A minibinder against a Bifidobacterium IrrE N-terminal-like domain

We start with a 79-residue minibinder that lays its first strand along a strand of its target, an IrrE N-terminal-like domain-containing protein from Bifidobacterium. Every structure and every effect on binding described here is computed rather than measured.

The target sequence: MRNTLKVLISPHDTYGSLRLMADRLGVRVRSENIPGDDLCGYFEAWNNAIIIDRSMTYRGKRCTLVHELVHWSHGDFFHGSVIDSRLENRARREAAWLLVDPREYEQAESMYEGESKSIAIELDVTLQIIEDYRDMVLAPLRDQCAAL

The starting binder: MEVEFDAGIRVRRRKTRKSEAYKVNLRYDPDSRTLEAVIIDSSGRVIREFVLPFEAAESLESAIDKALEKAIEEIRKRS

Structure prediction before any mutation:
């Protein structure tokens, strides 16, 4: 499956613009009050619907929606536990790749002297996105360059 | 006349920041007017099962939606 999300998603897309895009792709997105504070969201295959917890910040909703769209774009459904880990790691890496502009990251890293929480706020993403970007996008590139 | 469905659910936990996949097997019994639900985790284990009756005027689609809402609640409470 080609990852067409890179052509469609910009690091600057708002939660609202991502919902409009999801609608065009044929997946429903709903914001709902999910009881408790246990879930950020979920996907229901029966209804082809992504449900996002209304109580999250828009930063959280934006990152959660992109993560779920990555799963949806790959057709990630019920699998065994080992395979689920690989699919989850792929989704985390791709979401970070979609949501972080490398130039903006470099500028923010310099400005805040590498402080992850400040960088996350500056780039309007969750801390997890910055951690995943470092671990799953940057670190592999640095290892590749160092081996040259 | 029994009808059986599988419905996939993937949740994203706030605390662990991880996703979990589940399958909900739904079985409709028109004679008893019940919908049986079995929630199965990614390792193939049944974590919960329940039975919902539904009224004569209620559509099967509506009953399925109610069962899936209950399944989400049971999954949410799991950890």
């Amino acid at each position: 499956m080609r990852n067409t999300l890179k052509v469609l998603i910009s690091p600057h897309d708002t939660y609202g613009s991502l919902r409009l895009m999801a609608d065009r792709l044929g997946v429903r997105v709903r914001s709902e009050n999910i009881p408790g504070d246990d879930l950020c969201g979920y996907f229901e295959a029966w209804n082809n619907a992504i449900i996002i917890d209304r109580s999250m910040t828009y930063r959280g909703k934006r990152c959660t929606l992109v993560h779920e769209l990555v799963h949806w774009s790959h057709g990630d459904f019920f699998h065994g536990s080992v395979i689920d880990s690989r699919l989850e790691n792929r989704a985390r890496r791709e979401a970070a790749w979609l949501l972080v502009d490398p130039r903006e990251y470099e500028q923010a890293e310099s400005m805040y002297e590498g402080e992850s929480k400040s960088i996350a706020i500056e780039l309007d993403v969750t801390l997890q996105i910055i951690e995943d970007y470092r671990d799953m996008v940057l670190a592999p590139l640095r290892d590749q360059c160092a081996a040259l | 006349m029994e009808v059986e469905f599988d419905a996939g659910i993937r949740v994203r936990r706030r605390k662990t920041r991880k996703s979990e996949a589940y399958k909900v097997n739904l079985r409709y019994d028109p004679d008893s007017r019940t919908l049986e639900a079995v929630i199965i985790d990614s390792s193939g284990r049944v974590i919960r099962e329940f039975v919902l009756p539904f009224e004569a005027a209620e559509s099967l689609e509506s009953a399925i939606d109610k069962a899936l809402e209950k399944a989400i609640e049971e999954i949410r409470k799991r950890s």

Binder G8, R10 and R12 make backbone hydrogen bonds with target A45, F43, G41 and C40. At one end of this pairing, binder F5, I64 and L68 gather around target W46. At the other, binder R14 and R76 meet the target's acidic loop around D37 and D38. The binder's second strand reaches target H67, F78, E88 and Q128. All the substitutions that follow are in the binder.

We begin with A7I and L68M, which together are expected to hurt badly. Binder A7, in the first strand, only grazes target W46, while L68 rests against it from the helix. After the change, the model cannot place the binder reliably. Crowding around the tryptophan is possible, but we cannot tell which substitution is responsible.

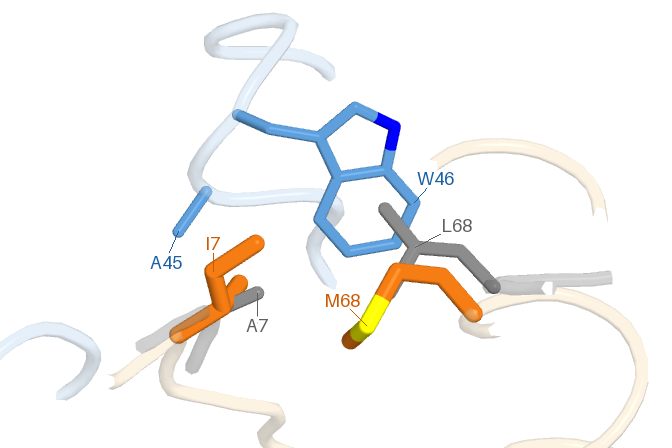
A7I and L68M near target A45 and W46, with old side chains in gray, new ones in orange and target residues in blue. Only one of the repeated predictions is pictured each time, with dashes for its possible hydrogen bonds; the text follows the consensus of the predictions, so the two can differ.

Returning to the start, R14K with K18R is expected to enhance affinity. In the binder's loop, K14 keeps the arginine's salt bridge to target D53 and its backbone bond to D38, and adds a salt bridge to D37 and contact with M56. Lysine's slimmer tip may fit better between these aspartates. Binder R18 comes close to target R92, a like charge, so K14 looks the likelier contributor, though neither is tested alone. Both are carried forward.

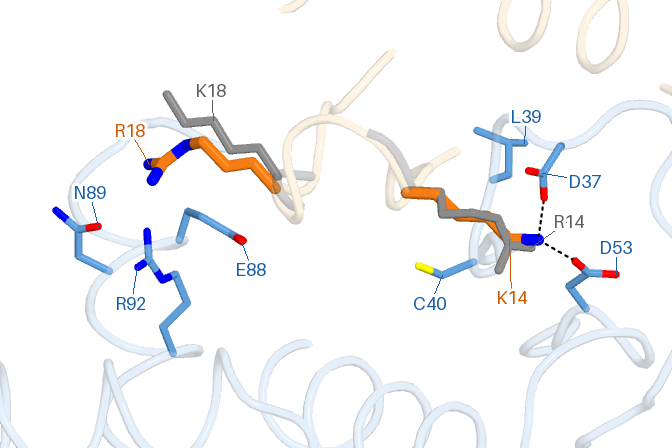
R14K and K18R with target D37, D53, E88 and R92.

With K14A, R18K and R76S, the binder is far less likely to bind, by the model. No dependable complex emerges. Lysine 18 was tolerated at the start, so suspicion falls on the other two substitutions, which remove the positive charges facing target D37, D38 and D53.

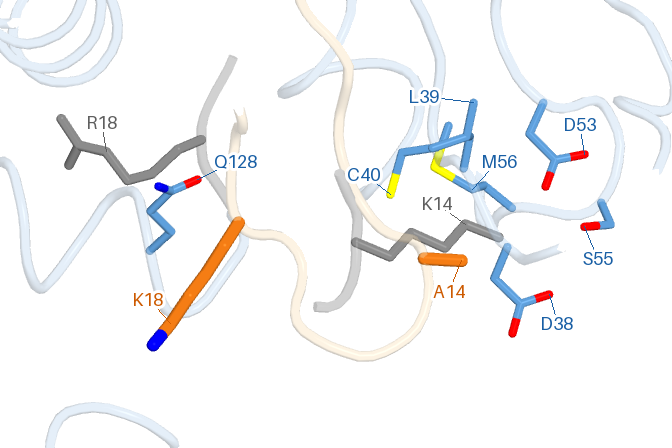
K14A and R18K with target D38, C40, D53 and Q128.

E61N with R76Q is expected to be a much weaker binder. Binder position 61 goes from no stable contact to just brushing target W46. From the helix, Q76 still hydrogen-bonds to the backbone of target P35 and touches L39, but it cannot form the arginine's salt bridge to D38. Binder R13 takes up that aspartate, apparently without making up the loss.

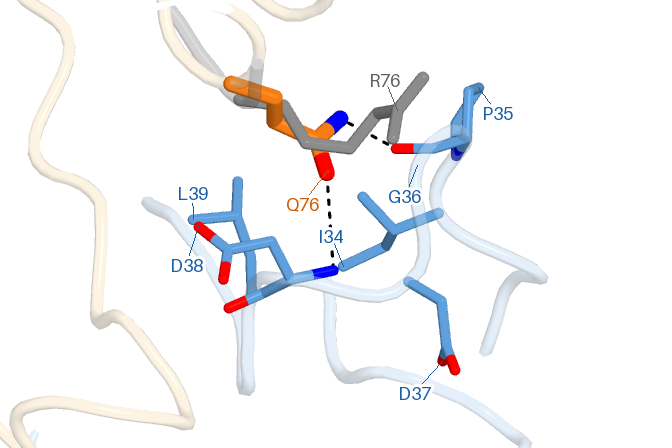
R76Q with target P35, D37, D38 and L39.

The combination A7M, R17M and L68F is expected to reduce affinity. Binder M7 and F68 still touch target W46, though I72 no longer does. In the second strand, M17 lies against target C40 and Q128, without the earlier backbone hydrogen bond to Q128. Binder R12 and S19 also lose their polar links to target E88, so the cost may be spread across the interface.

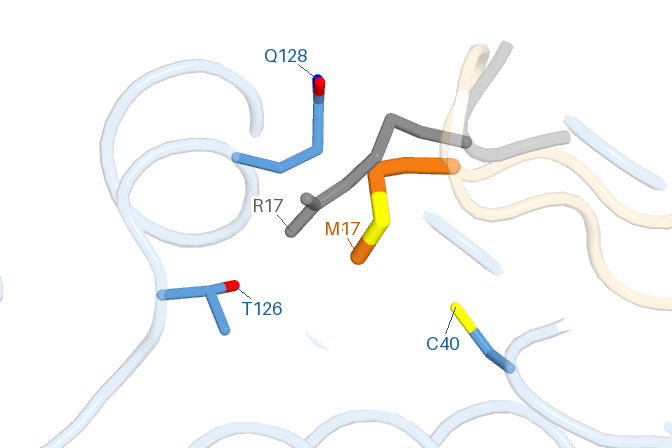
R17M with target C40, T126 and Q128.

R76M, on its own, is expected to hurt severely. The arginine lies along target P35, D38 and L39, bonding to the P35 backbone and pairing with the D38 charge. Methionine offers a long side chain with neither polar interaction, and the binder's position becomes uncertain. We can infer that this site needs arginine's charged head as well as its reach.

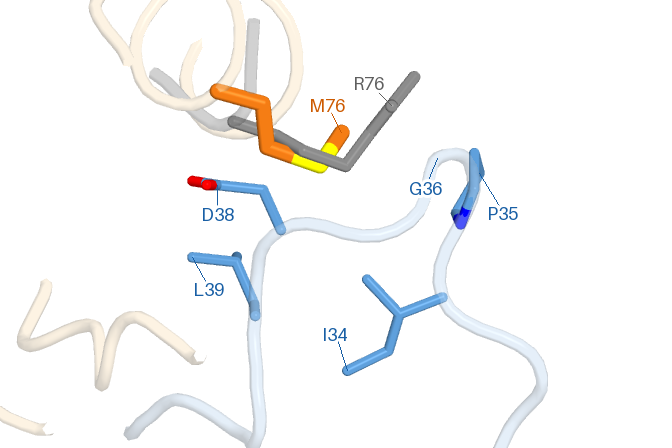
R76M with target P35, D38 and L39.

Next come R13M and S42I, for which the model expects a large drop in affinity. Binder R13 leans on target L39, and S42, in a loop, only skims target V82 and I83. Greasier side chains might seem suited to such neighbors, yet no convincing complex forms. The earlier contacts do not explain why.

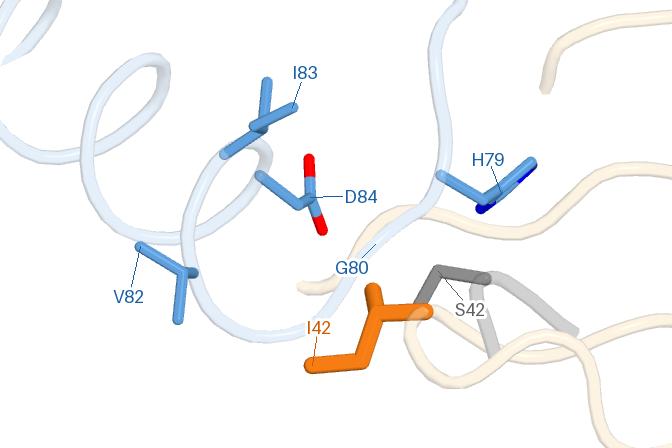
S42I with target V82, I83 and D84.

Two tyrosines, G8Y and K14Y, make binding much less likely, by the model. Binder G8 pairs with the backbone of target A45, where a ring may be hard to accommodate, and replacing K14 gives up the salt bridges to target D37 and D53. Either could explain why the binder finds no settled position.

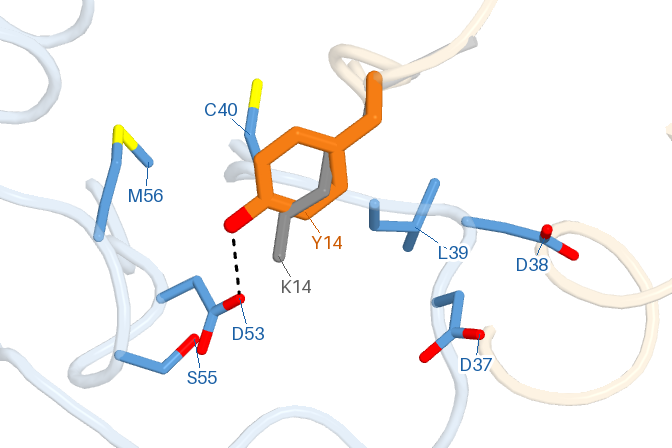
K14Y with target D37, D38, D53 and M56.

Y22F is expected to leave affinity about the same. Neither ring at this second-strand position makes lasting contact with the target, so the hydroxyl has little to contribute to the interface. The best design so far keeps its tyrosine.

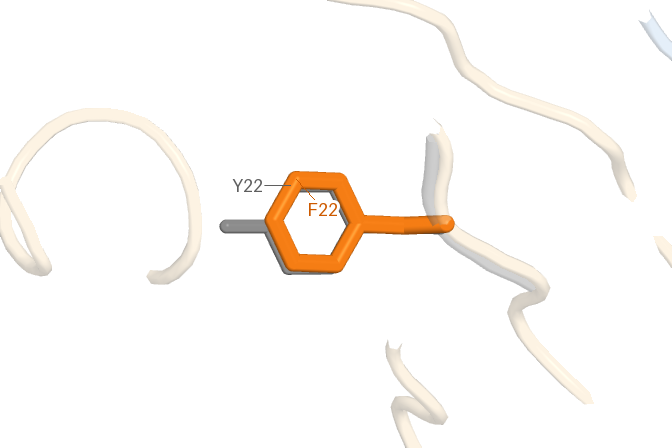
Y22F, with no target residue close enough to be drawn.

A design with A7Y, R13Q and S42D is expected to bind far more weakly. It alters the binder's contacts with target W46, L39 and the V82–I83 patch all at once, and cannot be placed with any assurance. An aspartate may be unwelcome near target D84, but that is a guess.

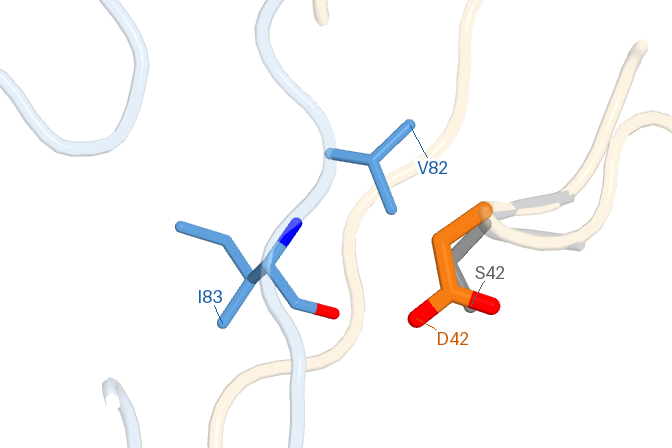
S42D, laid onto the earlier design's pose, with target V82 and I83.

Taken together, S42M, L68F and I72L are expected to hurt. Binder M42 makes fuller contact with target V82 and I83. In the helix, however, F68 loses its hold on target W46, and L72 keeps target Y42 but not W46. The gain in the loop apparently fails to pay for the looser fit around the tryptophan.

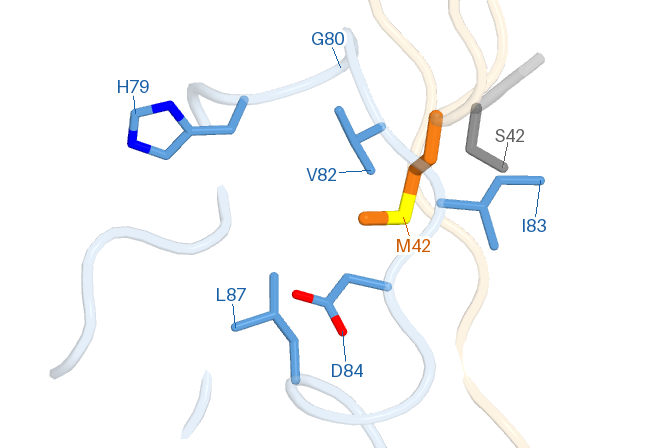
S42M with target V82, I83, D84 and L87.

For I9V, the model expects essentially no change. Both branched side chains reach target W46 from the binder's first strand, so isoleucine's extra carbon seems dispensable. The substitution is not kept.

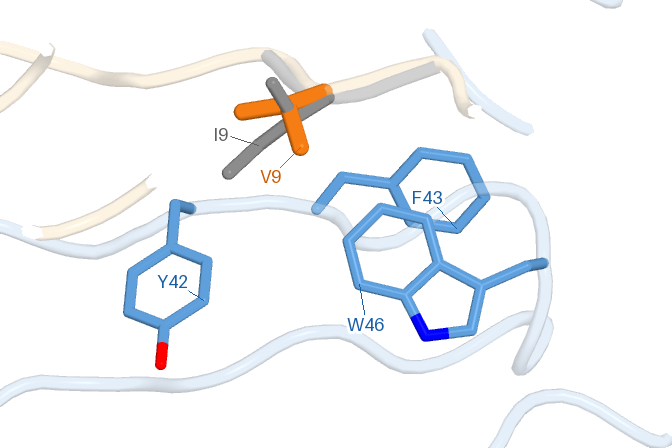
I9V with target Y42, F43 and W46.

I9Y with R12N is expected to be a stronger binder. Binder Y9 spreads across target Y42 and E44 as well as W46. N12 gives up the arginine's links to target H67, E88 and Q128, but preserves the backbone bonds to C40 and G41. Meanwhile, binder R18 settles against target E88 and hydrogen-bonds to N89. The broader aromatic contact may outweigh the losses, although the credit belongs to the pair. This becomes the best design so far.

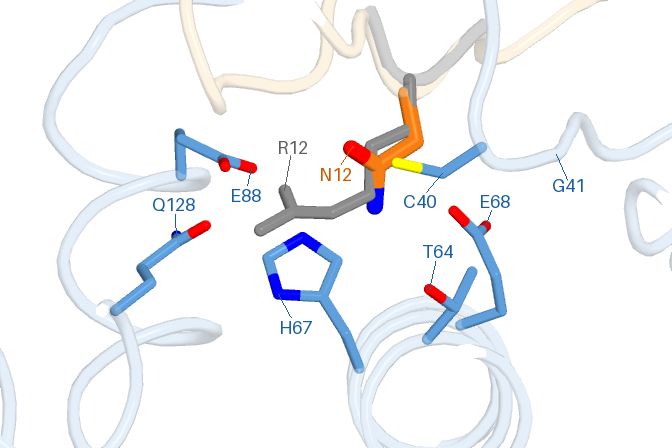
R12N with target C40, G41, H67, E88 and Q128.

Adding A7N, R10N and S19P is expected to reduce affinity sharply, and leaves the binding arrangement unresolved. Binder R10 had reached the backbone of target D76 and formed a salt bridge with E88, both probably beyond asparagine's reach. Binder S19 had bonded to target H71 and E88, and proline has neither its hydroxyl nor its backbone NH.

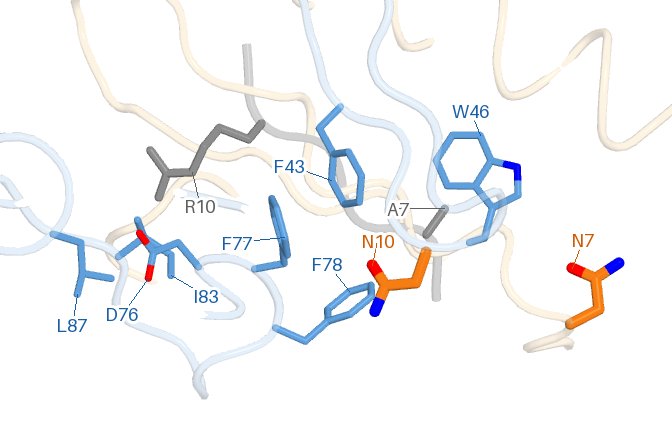
R10N and A7N, laid onto the earlier design's pose, with target F43, W46, D76 and F77.

The single substitution A7T is expected to help. Threonine keeps alanine's contact with target W46 and adds a hydrogen bond to that residue's backbone. Binder I64 also comes against the tryptophan, while Y9 moves off it. A small, strand-friendly side chain with a hydroxyl seems to suit this spot. The other replacements at position 7 all came with further substitutions, so their individual effects remain unknown. T7 is carried forward.

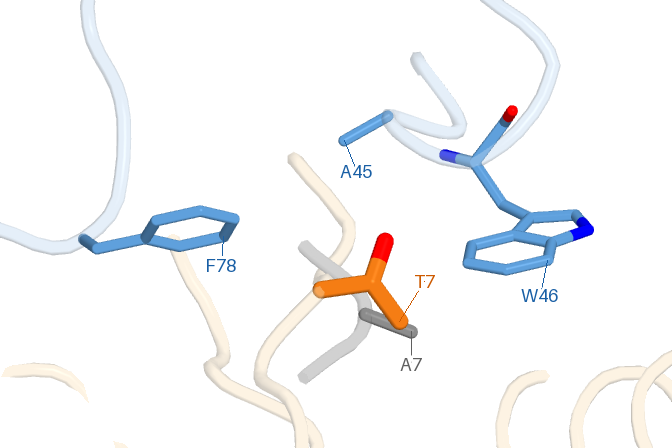
A7T with target A45, W46 and F78.

With N12L and R76Q, predicted affinity falls steeply. Neither new residue stays in contact with the target. The binder loses its backbone pairing with target C40 and G41, along with the helix's grip on P35, D38 and L39. This fits the earlier losses when binder R76 was replaced, though leucine may share the blame.

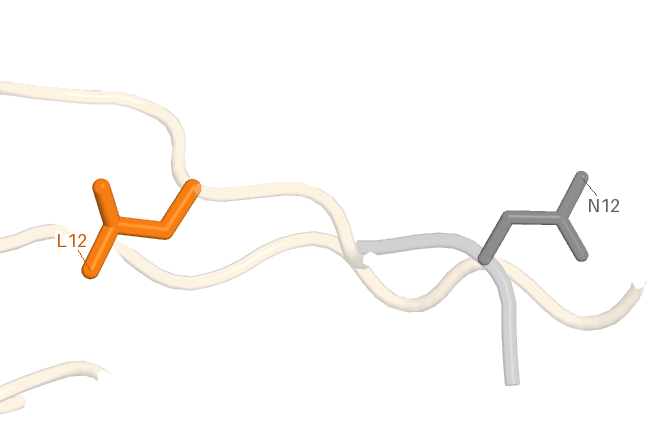
N12L, with the old binder laid onto the new pose and no target residue close enough to be drawn.

R10Q with K14V is also far less likely to bind, by the model. Binder R10 had formed salt bridges with target D84 and E88, and K14 with target D37 and D53. Both replacements are neutral, and no reliable complex remains, which suggests that these acidic patches need positive partners.

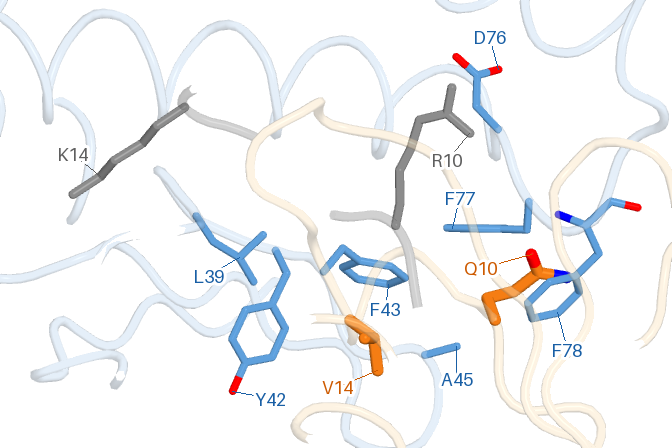
K14V and R10Q, laid onto the earlier design's pose, with target L39, F43, D76 and F77.

R17Q, I64V and D65N are together expected to enhance affinity. Binder Q17 rests against target Q128, giving up the backbone hydrogen bond there and the salt bridge to E131. V64 still touches target W46. N65, where the aspartate only grazed W46, hydrogen-bonds to target N47, and binder Y9 gains a hydrogen bond to target E44. The new bonds may account for the gain, but no substitution is isolated. All three join the best design so far.

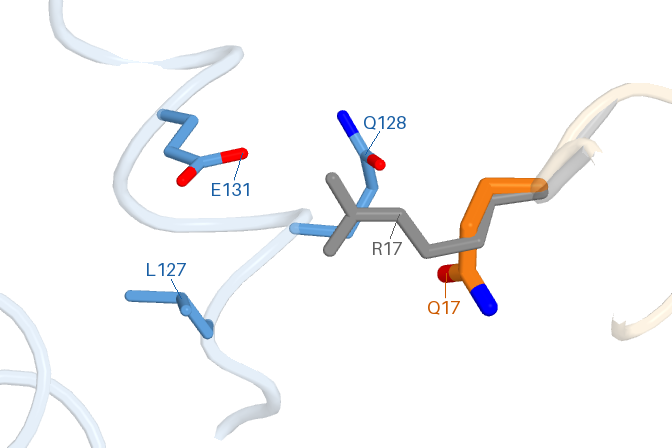
R17Q with target L127, Q128 and E131.

G8E with K23Q is expected to hurt considerably. Binder E8 keeps the backbone pairing with target A45 and adds contact with F77 and F78, while Q23 touches F78 as the lysine did. Elsewhere, binder Y9 loses its bond to target E44, R10 loses its salt bridge to D84, and S19 trades target H71 for H67 and E68. Filling the space beside glycine may disturb its neighbors, and both substitutions make the binder more negative against an acidic surface.

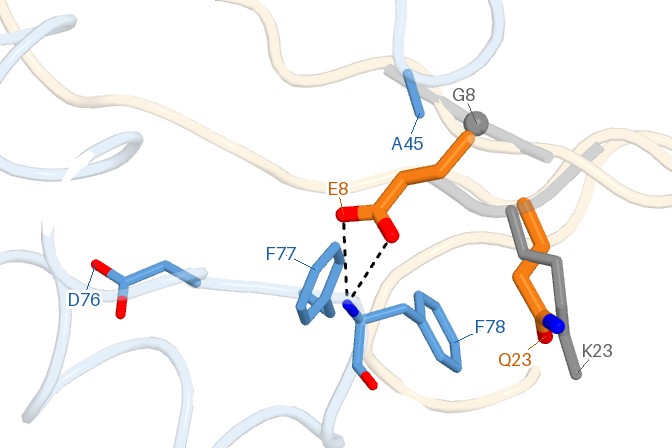
G8E and K23Q with target A45, D76, F77 and F78.

The best design overall therefore carries A7T, I9Y, R12N, R14K, R17Q, K18R, I64V and D65N. It is expected to be a much stronger binder than the start, and the model is confident of its interface.

Its sequence: MEVEFDTGYRVNRKKTQRSEAYKVNLRYDPDSRTLEAVIIDSSGRVIREFVLPFEAAESLESAVNKALEKAIEEIRKRS

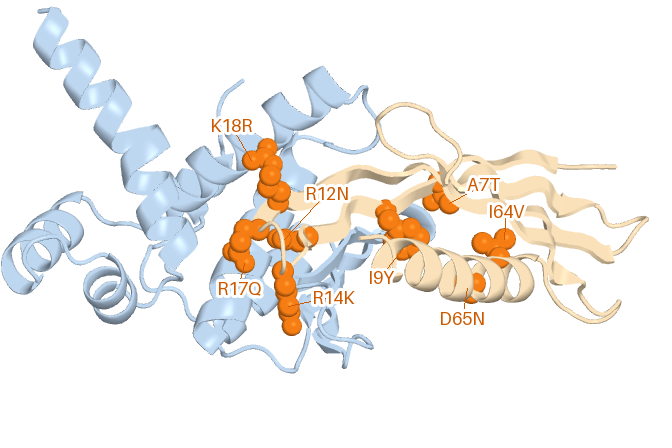
The whole final complex, with the target in pale blue, the binder in pale orange and the side chains that differ from the start as orange spheres.

So what does this target want? The predictions favor a binder strand, positions 8 to 12, paired with the target's backbone from C40 to A45, with positive side chains facing the acidic patches around it. The clearest case is binder R76 at target P35 and D38. Evidence from combined substitutions also supports binder K14 at target D37 and D53, and binder R10 near target D76 and D84.

Around target W46, they favor threonine at binder position 7 and the hydrophobic side chains of F5, V64 and L68. Nearby, binder Y9 and I72 cover target Y42, and binder N65 offers a hydrogen bond to target N47. Binder S19 supplies a small polar partner for target H71 and E88. The arginines at binder positions 12 and 17 can give way to amides, at least in the combinations tried.

The predictions argue against removing the charge at binder positions 10, 14 or 76 and, more tentatively, against replacing G8, R13, S19 or S42, or putting bulkier residues at 7 and 68. Extra contact at one spot is not enough when the rest of the modelled interface loosens.